# Fitting a minibinder to a charged helix-and-loop surface

How does a small protein grip a surface crowded with lysine, arginine and glutamate? Water already solvates these groups well, so a binder must repay the cost of displacing it. Our target is the CarD-like/TRCF RNAP-interacting domain-containing protein of Intestinibaculum porci, or possibly one domain of it. Every structure and binding outcome here is computed rather than measured.

Target sequence: MLEPGSYIVYKQQVCKVKGIIEKYYHDKDYYYLVPLTNEKLKIMLPVDQVGQTRALMSKDQAYDLVDHIGSIAPLEIHARNMKESYQALFESDDPENLVKIIKTTYMRTQDRIALNKKVTASDETYFEKAENYLFSELSVVLDMDFEEVRDLFRKKATKK

Starting minibinder, 93 residues: QNELDKLADNLGIDPDEQYDENEEEGDKAAKKTAQNILGTDVEKLSVEQLKLLIGLLKDFLKKSKGYPKRMKYFTEAIQVLEELVEEKERAAQ

Each candidate is built on and compared with the baseline, the best design so far. Replacements are always in the binder.

## N10->D/Y19->N/E83->K

Binder N10, in helix 1, shares a backbone hydrogen bond with target K118, while binder Y19 and E83 have no steady partners. Which way does affinity shift?

Upward, by prediction, and this becomes the baseline. D10 keeps the backbone bond, and the other new residues make no lasting contact. Target K83 trades binder E17 and Q18 for D20, and E17 bonds to target S122. Extra negative charge may suit the basic target loop, but no replacement is tested alone.

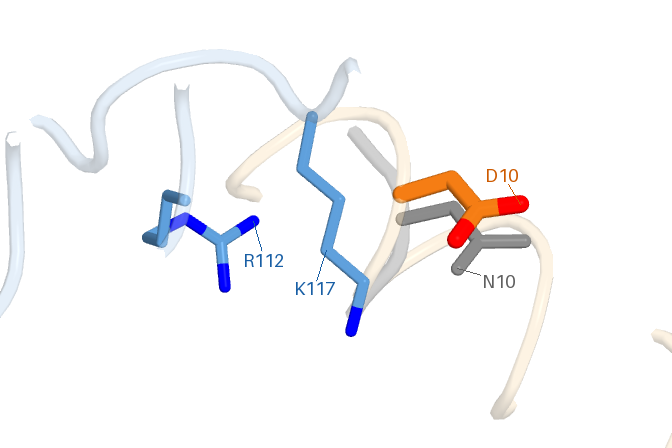
N10->D near target R112 and K117, with the old side chain gray, the new one orange and target residues blue. In every panel, a dashed line is a polar contact in that particular model; the text goes by what most predictions agree on, which may be fewer bonds.

## E25->F/K32->R/G39->D

In binder helix 2, E25 pairs with target K129, K32 lies against target V119 and A121 and pairs with E124, and G39 grazes target K118. Is binding impaired?

Not at all; predicted binding is enhanced, and all three replacements carry forward. F25 rests against target K83, S122, T125 and Y126, R32 keeps the salt bridge, and D39 stays peripheral. Burial of the ring is a plausible reason, though its contribution is not isolated.

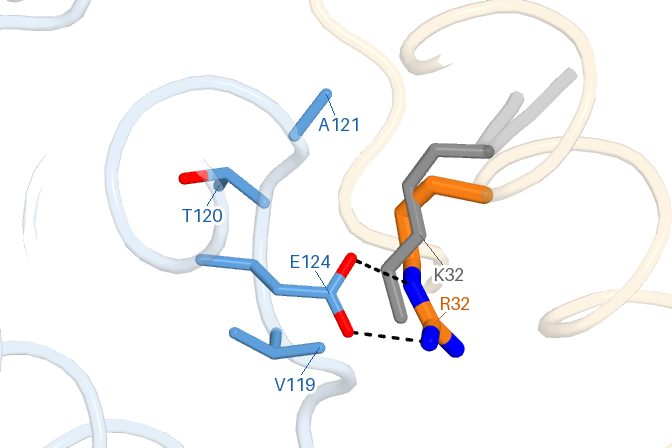
K32->R beside target V119, T120, A121 and E124.

## D14->E/E17->K/D39->K

In the binder loop, D14 engages target R80 and N81, and E17 bonds to target S122. Binder D39 brushes target K118. What happens to the strength of the complex?

Nothing notable is predicted, so the baseline stands. E14 takes over bonding to target S122, and K17 pairs with target E84. The loop appears to exchange contacts of similar worth.

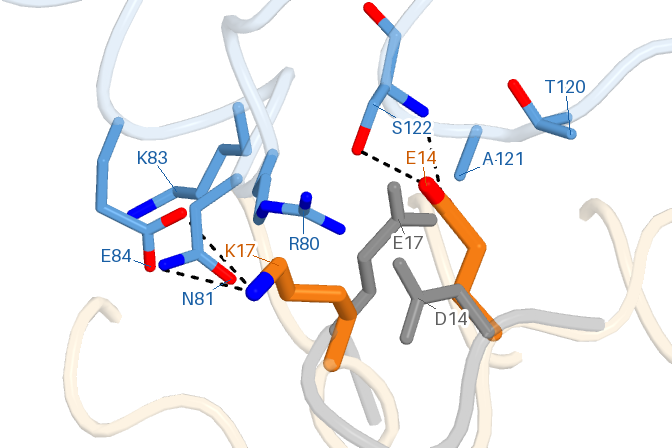
E17->K and D14->E among target R80, N81, K83, E84 and S122.

## G12->A/F25->N/R32->H

Binder G12 skims target R112 and K118 through A121, F25 covers the target patch around T125, and R32 pairs with target E124. Does recognition improve?

No, modelled recognition worsens greatly. N25 only grazes target K83, H32 bonds to the target V119 backbone but lacks the salt bridge, and A12 presses on target K118 and T120. Lost ring packing and charge pairing probably outweigh the additions.

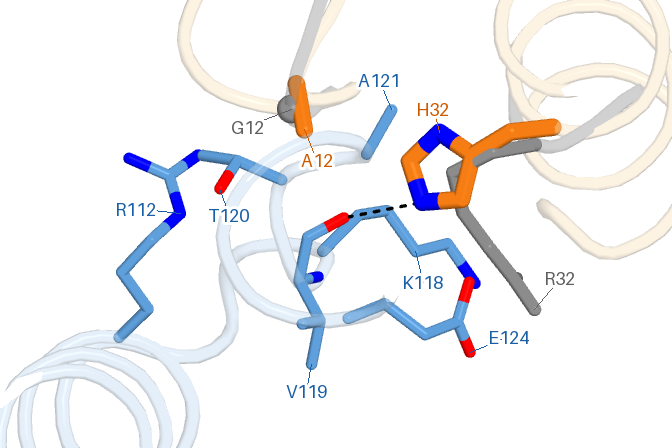
R32->H and G12->A near target K118, V119, T120 and E124.

## D5->E/F25->L/R32->G

Binder D5, in helix 1, has no steady partner here, whereas F25 and R32 hold the target around T125 and E124. What happens to binding?

It probably deteriorates sharply. E5 and G32 make no stable contact, and L25 merely brushes the target. Hydrophobicity alone may be insufficient at position 25, although removing the arginine clouds that inference.

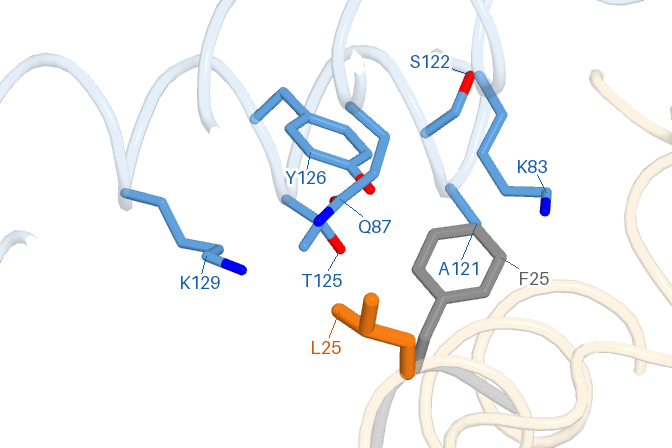
F25->L facing target K83, Q87, T125, Y126 and K129.

## D20->K/F25->T/K28->Y

Binder loop residue D20 pairs with target K83, which F25 also touches, and K28 grazes target T125. In which direction does affinity move?

Downward; it likely drops steeply. K20 finds target E84 and Y28 bonds to target E124, but of the ring's partners, binder T25 retains only target K83. The new contacts apparently cannot make up for the old.

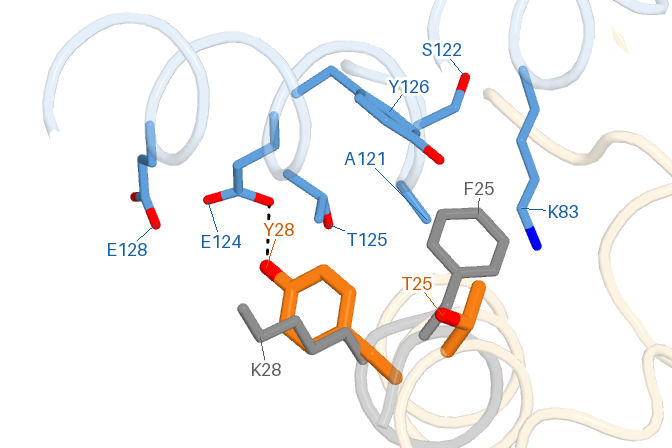
F25->T and K28->Y near target K83, A121, E124 and T125.

## L11->M/D20->A/F25->Y

Binder L11, ending helix 1, brushes target K118. D20 pairs with target K83, and F25 reaches from there to target Y126. Does binding suffer?

Yes, it is predicted to be impaired. Y25 keeps most of the ring's packing but misses target Y126, A20 loses the salt bridge, and M11 touches only lightly. This setback is milder than with other F25 substitutes, suggesting that an aromatic ring helps.

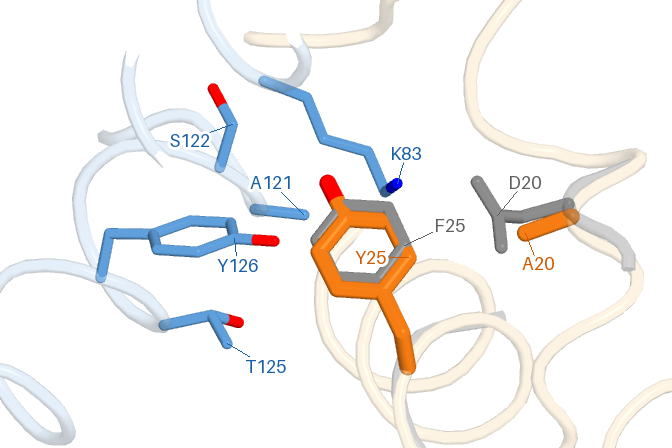
F25->Y and D20->A beside target K83, S122, T125 and Y126.

## P15->E/E17->N/N36->D

Binder P15 skims target R80, and E17 bonds to target S122. In helix 2, N36 rests on target K118 and bonds to the V119 backbone. What do these replacements do to the complex?

They are expected to weaken it severely. No reliable binding arrangement emerges, so contacts cannot explain the result. One possibility is that aspartate, unlike asparagine, cannot donate a hydrogen bond to a backbone carbonyl.

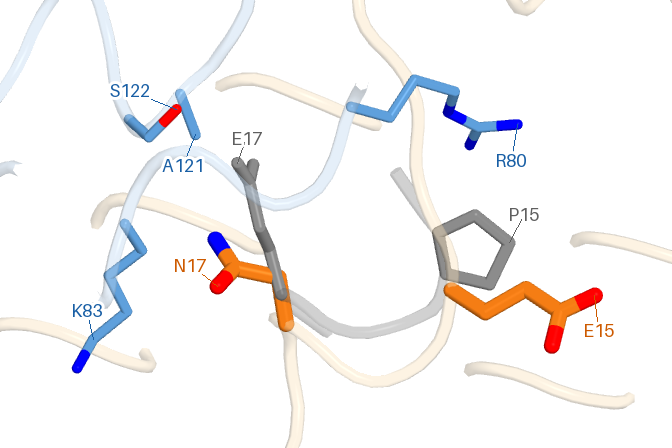
E17->N and P15->E laid onto the baseline pose, near target R80, K83 and S122.

## I13->A/F25->V/R32->Y

Binder loop residue I13 has no steady target contact, while F25 covers target T125 and R32 pairs with target E124. Is the target recognized better?

No, predicted recognition is far worse, and the binder's placement is uncertain. Valine lacks the ring's reach and tyrosine lacks arginine's charge, so both anchors may fail together.

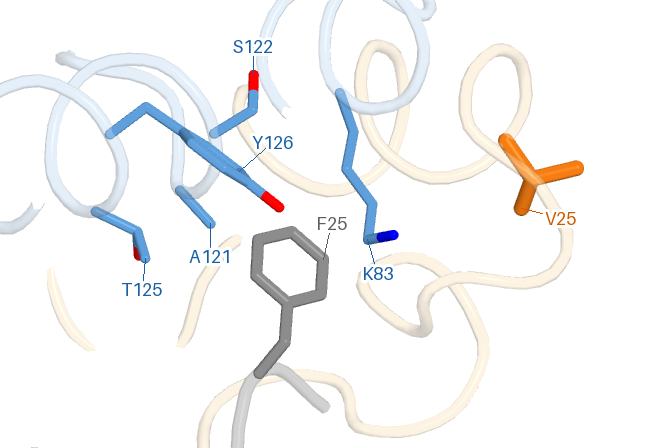
F25->V overlaid on the baseline pose, with target K83, S122, T125 and Y126.

## D14->S/K28->I/N36->D

Binder D14 pairs with target R80, K28 grazes target T125, and N36 bonds to the target V119 backbone. How does binding fare?

It probably deteriorates badly, with no dependable pose to inspect. N36->D again accompanies a large loss, which casts suspicion on it without isolating it.

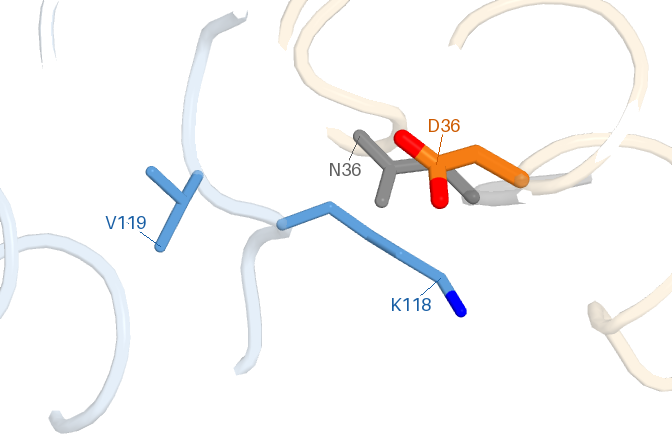
N36->D next to target K118 and V119.

## D14->E/D20->E/N36->E

Binder D14, D20 and N36 engage target R80, K83 and V119, respectively. Where does lengthening each side chain send affinity?

Far downward, by prediction. The binder shifts: E14 moves to target S122, E20 pairs with target K83 and K129, and E36 loses the backbone bond. Added salt bridges seem a poor exchange for the amide and the earlier fit.

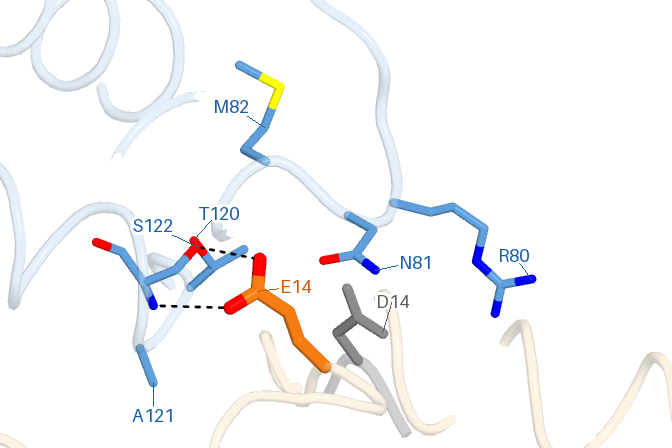
D14->E with target R80, N81, T120 and S122.

## D5->N/L11->P/F25->N

Binder D5 lacks a steady partner, L11 brushes target K118, and F25 lies against target T125 and its neighbors. Is binding impaired?

Yes, heavily in the prediction, and no trustworthy pose remains. Proline may distort the end of helix 1, while asparagine presumably gives up the ring's packing.

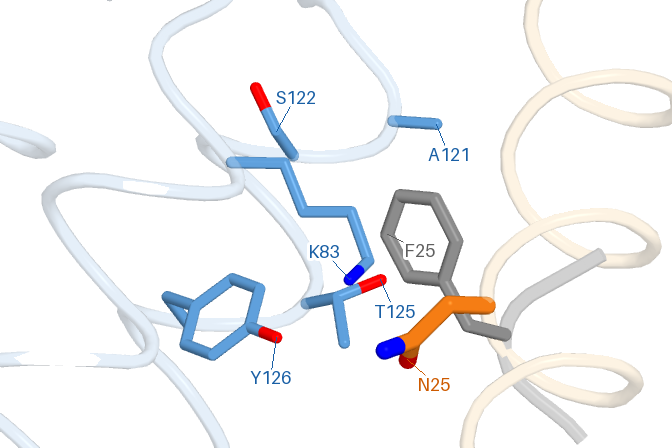
F25->N placed on the baseline pose, near target K83, T125 and Y126.

## G12->L/D20->L/F25->L

Binder G12 skims the target loop around V119, while D20 and F25 both contact target K83. What do three leucines do to the strength of the complex?

They likely weaken it greatly, and the binder has no settled placement. Leucine may crowd the space at position 12, as even alanine might, but the salt bridge and ring are removed too.

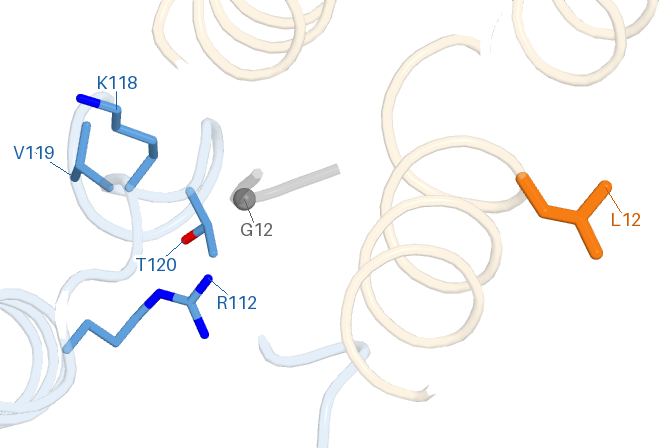
G12->L laid onto the baseline pose, beside target R112, K118, V119 and T120.

## D10->Q/P15->L/E17->Q

Binder D10 shares a backbone bond with target K118, P15 grazes target R80, and E17 bonds to target S122. Does this candidate improve recognition?

No, computed recognition worsens sharply. Q10 adds a bond to the target N116 backbone, but binder D20 and F25 both lose target K83. Removing acids and a stiffening proline may unsettle the loop against this basic surface.

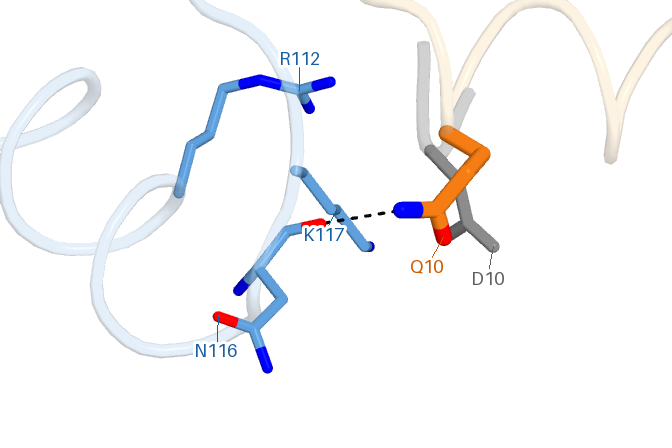
D10->Q near target R112, N116 and K117.

## D16->S/Q18->P/A29->L

In the binder loop, D16 brushes target N81 and Q18 has no steady partner. In helix 2, A29 just reaches target A121. What happens to binding?

It probably improves, and the replacements are kept. L29 nestles against target A121 and T125, while S16 and P18 graze target K83. The pose shifts, giving binder G12, E17 and D20 hydrogen bonds to target A121, K83 and Y126, respectively, as D10 and E17 release target K118 and S122. Fuller packing and a stiffer loop could both contribute.

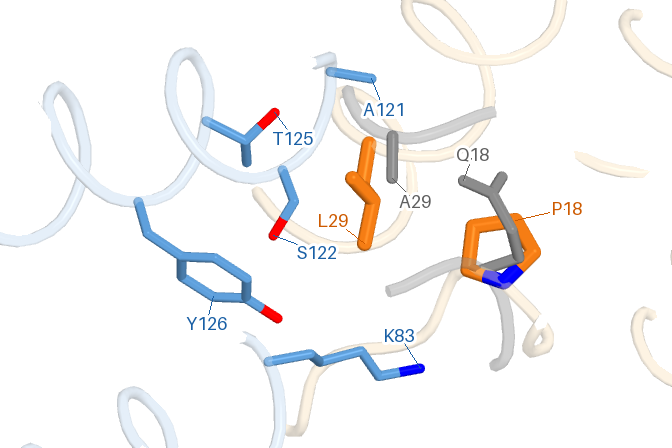
A29->L and Q18->P near target K83, A121 and T125, with the old binder laid onto the new pose.

## What this target wants

That candidate is the best overall, with a confidently modelled interface and far better predicted binding than the start. It carries N10->D/D16->S/Q18->P/Y19->N/E25->F/A29->L/K32->R/G39->D/E83->K.

Final sequence: QNELDKLADDLGIDPSEPNDENEEFGDKLAKRTAQNILDTDVEKLSVEQLKLLIGLLKDFLKKSKGYPKRMKYFTEAIQVLEKLVEEKERAAQ

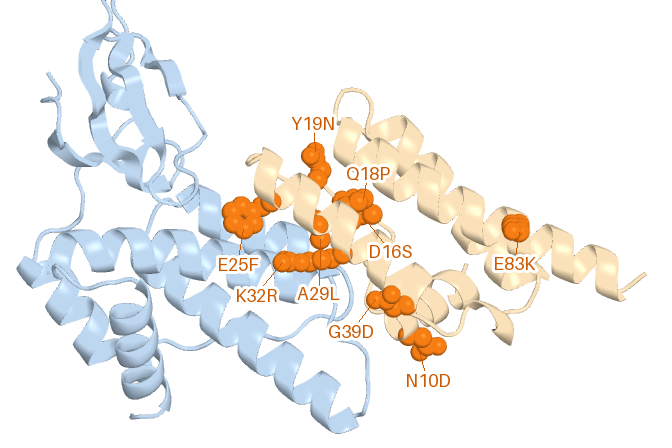
The final complex, target pale blue and binder pale orange, with side chains that differ from the start as orange spheres.

The predictions favor a nonpolar center on binder helix 2. In the final model, F25 lies against target T125, E128, K129 and N132, and L29 covers target A121 and T125. Beside them, binder position 32 suits a long cation that pairs with target E124 and E128, and position 36 suits an amide that bonds to the target V119 backbone.

Around this center, the models favor acids at binder 5, 9 and 20, facing target R80, R112/K117 and K129, and glycine at 12 for a close backbone approach. They disfavor nonaromatic residues at 25, acids at 36, bulk at 12 and loss of charge at 32, though each warning is inferred from replacements made in combination.